Interviewer: What surface does the binder cover on this target, a DUF6916 domain-containing protein from Azospirillaceae?

Designer: A face of beta strands and the loops beside them, mixing nonpolar, polar and charged side chains. Every structure and outcome here comes from a computer prediction of the interface, and nothing is measured.

Interviewer: The target sequence is: MLTYEAAKAVEGSAFTIQAGAGPTLPLTLVEVQLGRCRTPPPGLPQPFSLYLKGTPRVMCPQGTYVLENGTLGRLEVFVVPVGDDPETGEFLYQVIFN

The starting design, a helical minibinder of 90 residues, is: LSFFEDYIEDLEDPNYPIYERLAAIGNAVLFKIKRRLRKAKKKAKELEEKLGEIFYELAEKYADTKYSNEELAKEFYKKGEKIADKILNQ

Backbone model:
């Protein structure tokens, strides 16, 4: 399982996102943020989120995707679009690990 | 930065894990529906208030959750789209 520390170590790095047989699209990991939960359930790590930006003018709808990163390898995770950048046309995505 | 993270700040028990999951999902629901409602600024405030009510409803209902983020998102998006439909039909 991905840890906050491993994710934080690659903050700023390149990822790709792919849905099934669709194209792979570039993303940048712009922030890794600890969750506000200070007392996680016993045996579980504290939640954290990845924020990824990219896919200009092509919004990926919420769903499960394969993310790939040169250091972290392949991750299959639920991704949600949470914002956009009107200057670039890029979208901001969040992945929560809990 | 994110709308629903401010909701966690006001909670009596901000350490409850369900709030973190629903905040992320709720931000996404809000983003999707605000794009749908772009030209109705007055309706956007009503949407935010109603989604806030759904946020607390789901947090209470699924406090001991066994549901995945995908399953929680399906529920939150479903309730949010119903509100958007009502707002657009006013």
């Amino acid at each position: 399982m991905l840890t906050y520390e491993a994710a934080k170590a690659v903050e700023g790095s390149a990822f790709t996102i792919q849905a099934g047989a669709g194209p792979t699209l570039p993303l940048t990991l712009v922030e890794v943020q600890l969750g506000r939960c200070r007392t996680p359930p016993p045996g579980l790590p504290q939640p954290f989120s990845l924020y990824l930006k990219g896919t200009p003018r092509v919004m990926c709808p919420q769903g499960t995707y394969v993310l790939e990163n040169g250091t972290l390898g392949r991750l299959e995770v639920f991704v949600v679009p949470v914002g956009d950048d009107p200057e670039t046309g890029e979208f901001l995505y969040q992945v929560i690990f809990n | 930065l994110s709308f629903f993270e401010d909701y966690i700040e006001d909670l009596e028990d901000p350490n409850y894990p369900i709030y973190e999951r629903l905040a992320a999902i709720g931000n996404a629901v809000l983003f999707k529906i605000k794009r749908r409602l772009r030209k109705a600024k007055k309706k956007a405030k009503e949407l935010e208030e109603k989604l806030g009510e759904i946020f607390y409803e789901l947090a209470e209902k699924y406090a001991d959750t066994k549901y995945s983020n995908e399953e929680l998102a399906k529920e939150f998006y479903k309730k949010g789209e119903k509100i958007a439909d009502k707002i657009l039909n006013q």

What happens with E to F at position 20 and A to P at position 28, both in the binder's second helix?

Designer: The start has no reliable placement on the target, so neither old residue has known contacts. The pair is predicted to weaken binding, and the placement stays uncertain. Proline may disrupt the helix, but there are no contacts to explain the result.

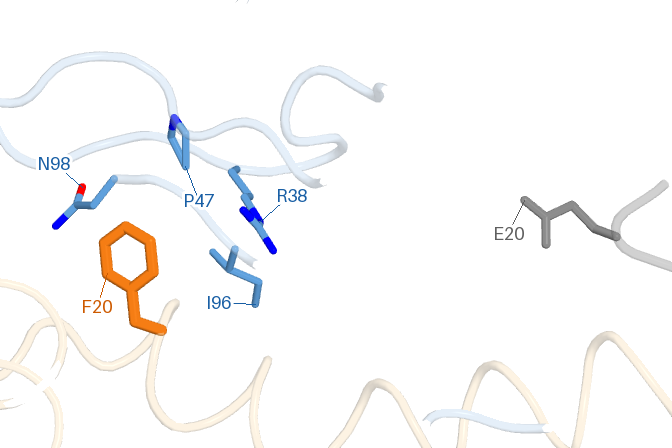
E to F at position 20 near target R38, P47, I96 and N98, with the old binder overlaid on the new pose, the old side chain gray, the new orange and the target's residues blue. These views use one predicted model apiece and draw its polar contacts as dashes; only those that persist from model to model count as bonds in the text.

Interviewer: How about A to L at position 24 in that helix, with E to L at position 70 in the fourth?

Designer: Again the old contacts are unknown. Predicted binding is about the same, so neither is kept. L24 rests against target V80, Q94 and I96, a plausible home for leucine, while L70 finds no lasting partner.

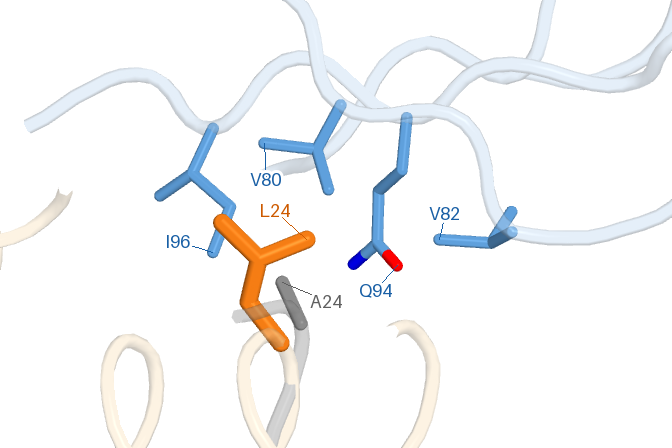
A to L at position 24, with target V80, V82, Q94 and I96.

Interviewer: And F to L at position 31, R to N at position 35 and A to K at position 73?

Designer: These sit in the second and fourth helices, with no established partners. Together they are predicted to weaken binding. The model still cannot place the binder, leaving the cause unclear.

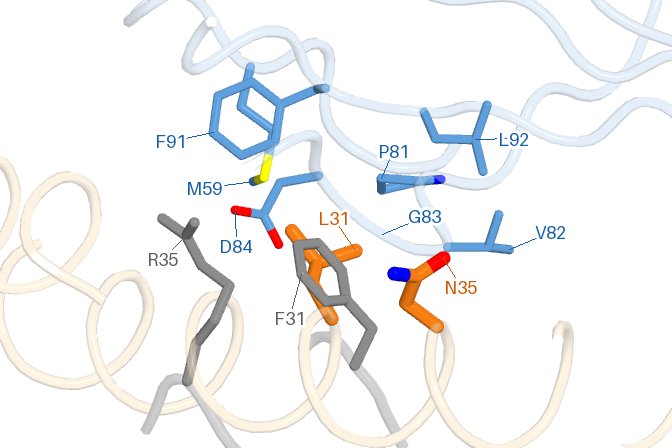
F to L at position 31 and R to N at position 35, with target M59, P81 to D84, F91 and L92.

Interviewer: What of E to I at position 5, in the first helix, with R to S at position 21, in the second?

Designer: Their old contacts are likewise unknown. This design is predicted to strengthen binding and becomes the current lead. I5 lies against target R36, and S21 hydrogen-bonds to target N98. Replacing a long arginine with a small serine may let the helix settle closer, though the substitutions share the credit.

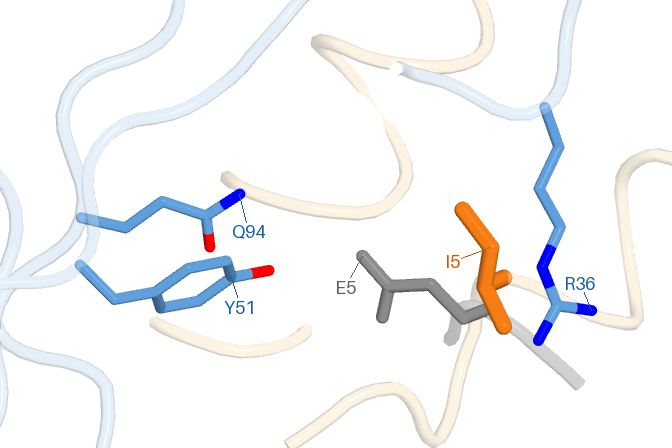
E to I at position 5, with target R36, Y51 and Q94.

Interviewer: Suppose we make L to Q at position 1 and E to K at position 70.

Designer: L1, at the chain's tip, touches target L92, while E70 hydrogen-bonds to target T64 and leans on F78. Predicted binding hardly moves, and the current lead stays. Q1 loses its contact and K70 keeps only F78, but binder R38 gains a salt bridge to target D84, perhaps offsetting the losses.

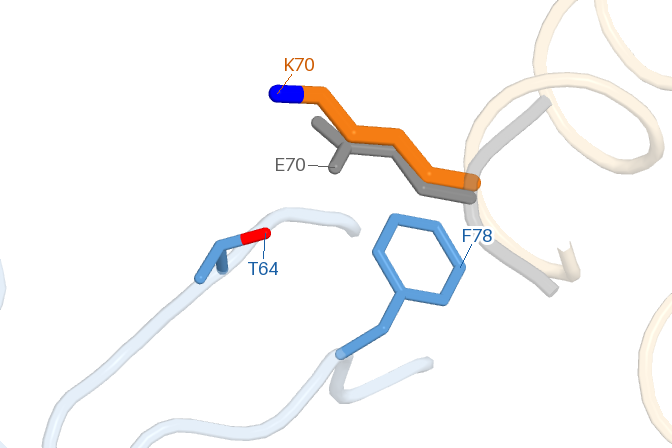
E to K at position 70, with target T64 and F78.

Interviewer: What about L to N at position 1 with A to S at position 28?

Designer: L1 touches target L92, and A28 touches target V80. The pair is predicted to strengthen binding, making this the current lead. N1 meets target V82 and L92. S28 keeps V80 and hydrogen-bonds to the backbone of target P81, so its hydroxyl may add an anchor with little bulk. Binder K32 also gains a hydrogen bond to target Q62 as others are lost, so the cause could be distributed.

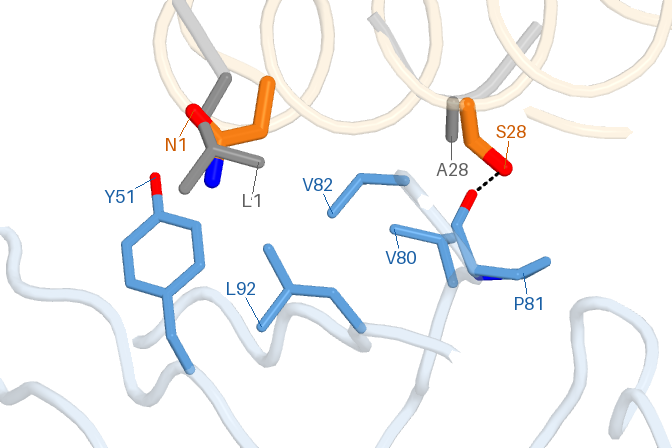
L to N at position 1 and A to S at position 28, with target Y51, V80, P81, V82 and L92.

Interviewer: How do S to D at position 2 and I to E at position 5 fare?

Designer: S2 has no regular partner, and I5 lies against target R36. The design is predicted to weaken binding greatly and is dropped. E5 still touches R36 and D2 remains unengaged, so the contacts do not explain the loss.

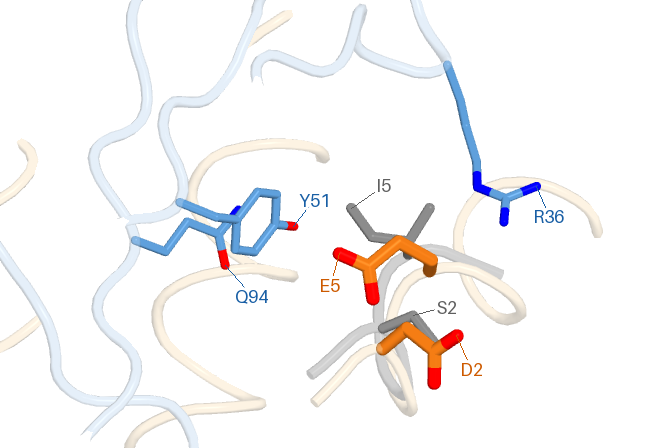
I to E at position 5 and S to D at position 2, with target R36, Y51 and Q94.

Interviewer: And N to L at position 1 with S to D at position 2?

Designer: N1 touches target V82 and L92, while S2 is free. Here too the prediction is much weaker binding. L1 holds no contact, and D2 only grazes target Y51. Aspartate at position 2 is common to both setbacks, which casts suspicion on it without isolating it.

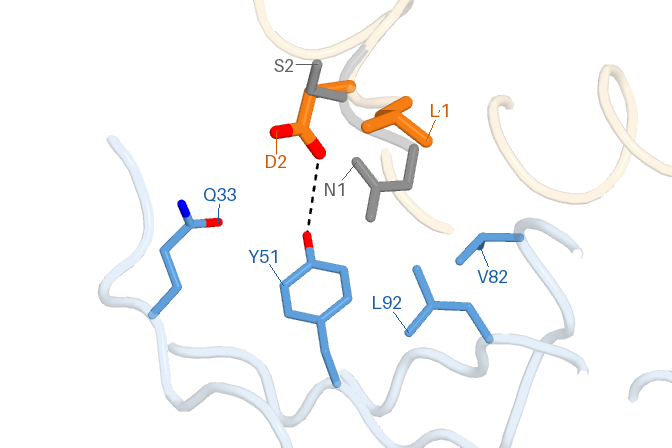
N to L at position 1 and S to D at position 2, with target Q33, Y51, V82 and L92.

Interviewer: What comes of E to R at position 9 and E to S at position 20?

Designer: E9 forms a salt bridge with target R38. E20 nestles among target G35, P47 and I96 and hydrogen-bonds to the backbone of R36 and C37. Replacing both is predicted to weaken binding sharply, and the binder loses its defined placement. Arginine probably repels the target's arginine-bearing loop, and serine may be too short to reach that backbone.

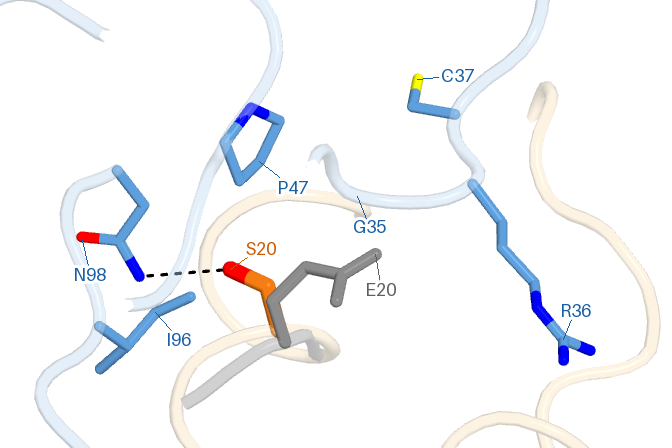
E to S at position 20, with target G35, R36, C37, P47, I96 and N98.

Interviewer: Take R to P at position 38 and A to K at position 73.

Designer: Binder R38 pairs with target D84, and A73 sits against target F78. Predicted binding falls steeply. P38 makes no contact, K73 touches target Q62 instead, and binder K32 loses its partners. Proline removes a charge pair and may bend the helix, while lysine may be too long to sit against the ring.

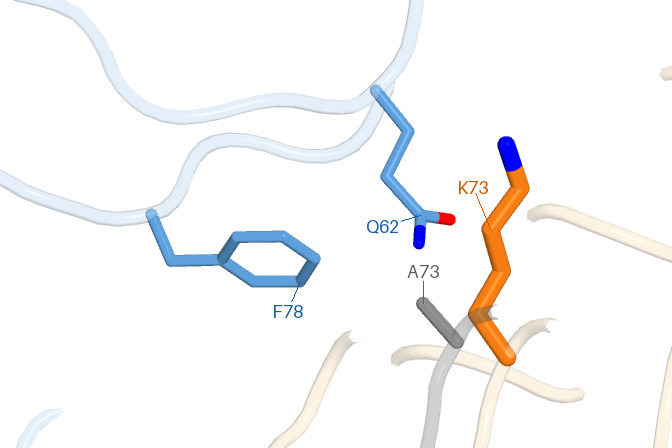
A to K at position 73, with target Q62 and F78.

Interviewer: What about I to V at position 5 and E to K at position 20?

Designer: I5 touches target R36, and E20 holds that loop's backbone. These substitutions are predicted to weaken binding substantially. V5 loses contact, K20 merely brushes its surroundings, and binder D6 loses its salt bridge to target R36. Lysine cannot accept hydrogen bonds from backbone amides as glutamate can, a likely part of the cost.

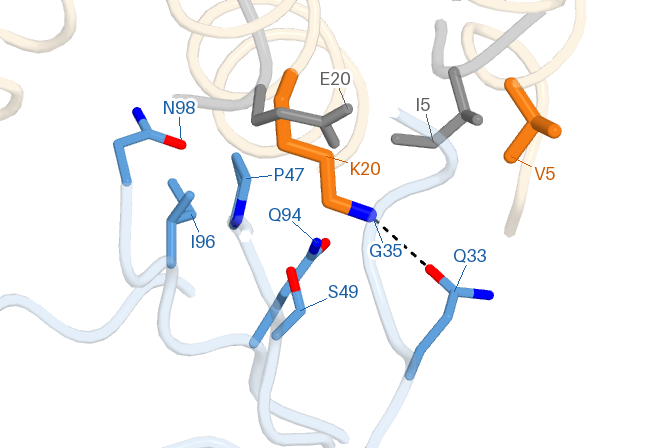
E to K at position 20 and I to V at position 5, with target Q33, G35, P47, S49, Q94, I96 and N98.

Interviewer: And E to D at position 9 with R to H at position 38?

Designer: E9 pairs with target R38, and the binder's own R38 with target D84. The model predicts far weaker binding. D9 switches its salt bridge to target R36, while H38, shorter and mostly uncharged, contacts nothing. Losing the D84 pairing may matter, though the shorter acid could contribute.

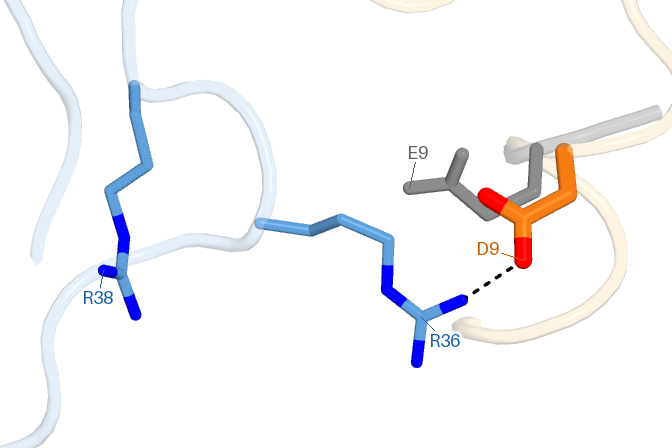
E to D at position 9, with target R36 and R38.

Interviewer: Consider N to L at position 1, S to D at position 2 and K to R at position 79.

Designer: Of these, only N1 touches the target, at V82 and L92. The combination is predicted to weaken binding, so the current lead stands. L1 keeps both contacts, while D2 and R79, in the fourth helix, make none. The loss is smaller than with the first two substitutions alone, suggesting R79 helps in a way its contacts do not reveal.

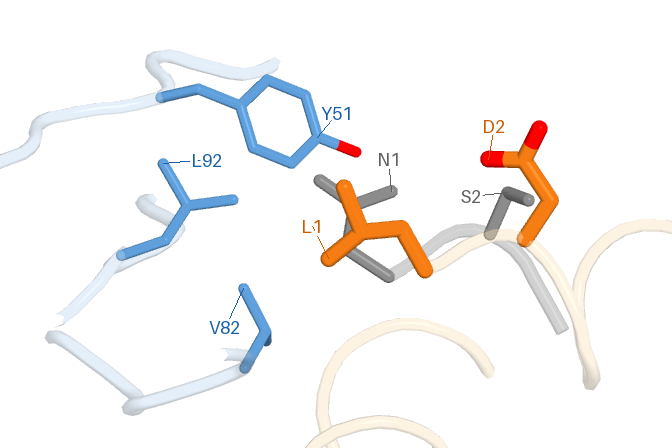
N to L at position 1 and S to D at position 2, with target Y51, V82 and L92.

Interviewer: What about N to M at position 1, P to H at position 17 and N to M at position 69?

Designer: N1 meets target V82 and L92, and N69 meets target F78. P17 fits against target P41, L44 and N98, its backbone hydrogen-bonding to N98. Predicted binding drops heavily, and no dependable placement remains. Histidine may fit poorly where compact proline starts the helix, but any of the three could be responsible.

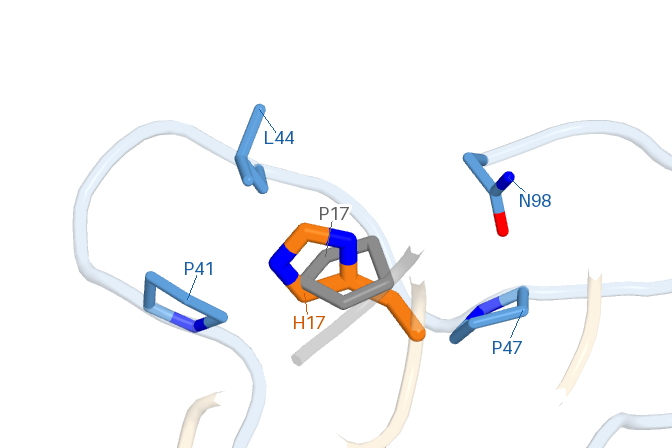
P to H at position 17, with target P41, L44, P47 and N98.

Interviewer: And N to L at position 1, I to E at position 5 and K to R at position 79?

Designer: N1 touches target V82 and L92, I5 touches target R36, and K79 is free. This design is predicted to strengthen binding greatly and becomes the current lead. L1 settles against target Y51 and L92. E5 keeps R36 and hydrogen-bonds to target Q94, S2 gains a hydrogen bond to target Q33, and R79 remains unengaged. Both L1 and E5 previously fared badly alongside D2, so serine may be what lets this end of the binder seat well.

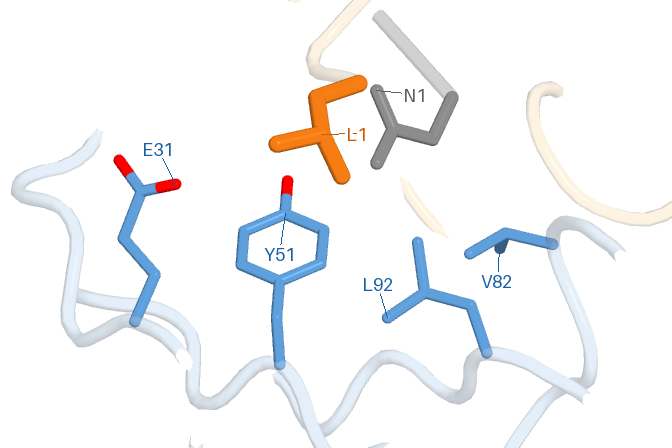
N to L at position 1, with target E31, Y51, V82 and L92.

Interviewer: How about A to P at position 24 and Y to E at position 77?

Designer: A24 lies against target Q94 and I96, and Y77 against target Q62. The pair is predicted to weaken binding severely. P24 retains its contacts, but E77 scarcely reaches Q62, and binder E20 and F31 lose packing against target I96 and M59, respectively. Proline may distort the helix carrying both, and glutamate lacks tyrosine's broad ring.

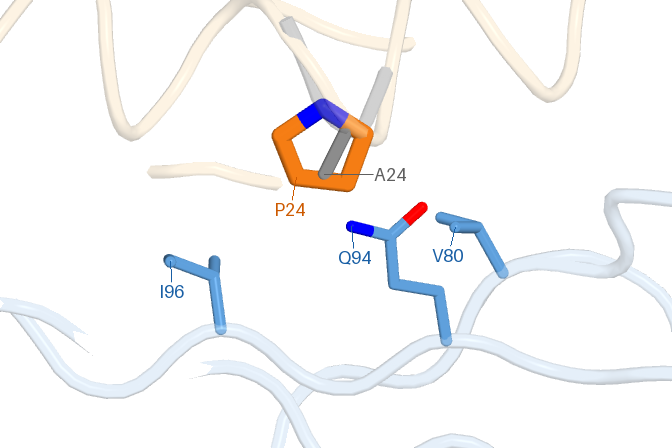
A to P at position 24, with target V80, Q94 and I96.

Interviewer: What do S to L at position 21 and F to Y at position 31 do?

Designer: S21 hydrogen-bonds to target N98, and F31 fills a patch formed by target M59, P81 to D84 and F91. They are predicted to weaken binding. L21 trades its hydrogen bond for packing against target F78 and I96. Y31 hydrogen-bonds to target D84 but loses M59 and F91, so its hydroxyl may pull the ring from its nonpolar seat.

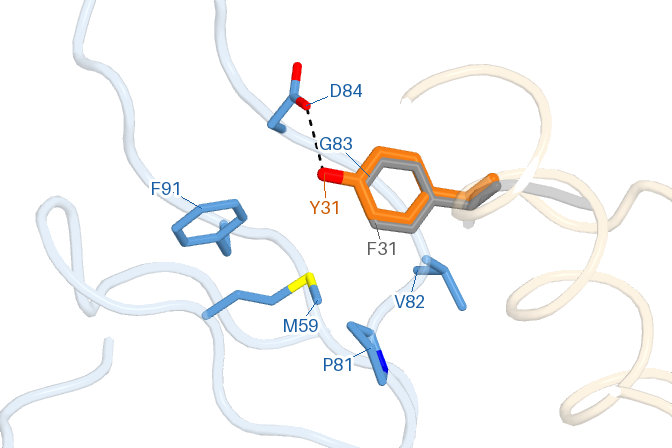
F to Y at position 31, with target M59, P81 to D84 and F91.

Interviewer: And F to S at position 31 with Y to L at position 77?

Designer: F31 occupies that same patch, and Y77 rests on target Q62. A large loss of binding is predicted. S31 touches only target V82, L77 has no stable partner, and binder K32 and R35 also lose contacts. The smaller side chains probably leave gaps where the rings were.

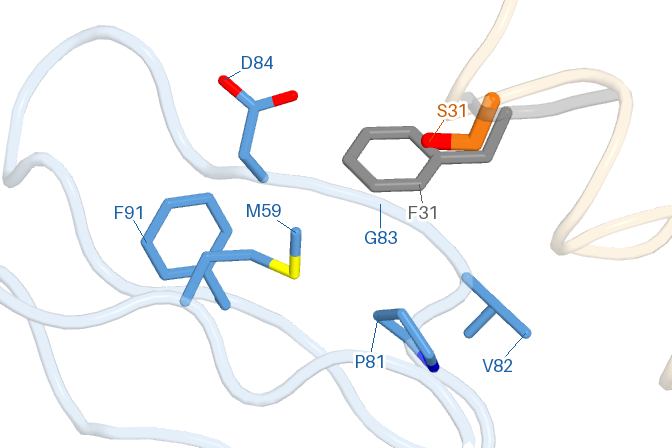
F to S at position 31, with target M59, P81 to D84 and F91.

Interviewer: What about I to M at position 18 and E to D at position 70?

Designer: I18 just grazes target N98, while E70 hydrogen-bonds to target T64 and leans on F78. The prediction is weaker binding. M18 stays peripheral, D70 loses T64 and only skims F78, and binder A73 slips off that ring. Aspartate may be too short for the packing, since lysine earlier kept F78 and lost T64 in a design with no predicted cost.

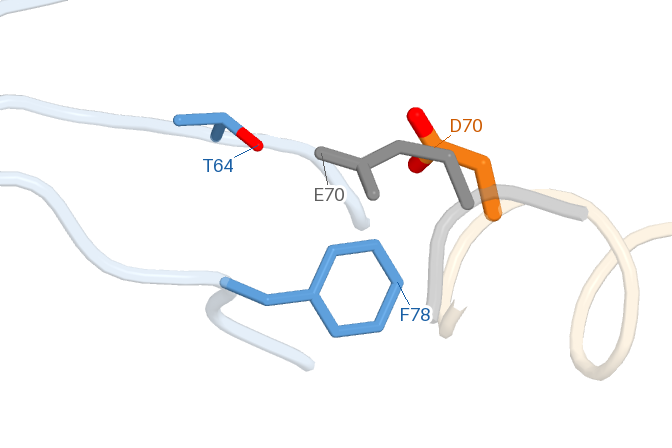
E to D at position 70, with target T64 and F78.

Interviewer: Which design is best overall?

Designer: The one that brought in L1, E5 and R79, with a confidently modelled interface and far stronger predicted binding than the start. Its sequence is: LSFFEDYIEDLEDPNYPIYESLAAIGNSVLFKIKRRLRKAKKKAKELEEKLGEIFYELAEKYADTKYSNEELAKEFYKRGEKIADKILNQ

Positions 1 and 5 are back to their original residues, leaving only S21, S28 and R79 changed.

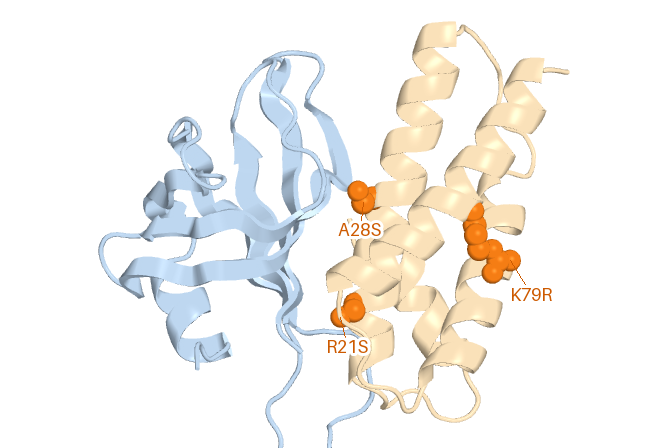
The final complex, with the target pale blue, the binder pale orange and side chains differing from the start as orange spheres.

Interviewer: So what does this target want from a binder?

Designer: The substitutions came in groups, so single preferences are inferences. Along the second helix, the predictions favor compact P17, glutamate at 20 for the target's loop backbone, and serines at 21 and 28 for target N98 and P81. Position 24 suits alanine and may tolerate leucine, while phenylalanine at 31 covers the patch around target M59 and F91. Binder arginines at 35 and 38 pair with target D84.

Near the binder's amino terminus, they favor L1 and S2 beside target Y51, and acids at 5, 6 and 9 facing target R36. In the fourth helix, they favor a long side chain at 70 and alanine at 73 against target F78, with tyrosine at 77 against target Q62. They argue against aspartate at 2, positive charge at 9 or 20, new prolines within the second helix, and smaller or more polar replacements for F31.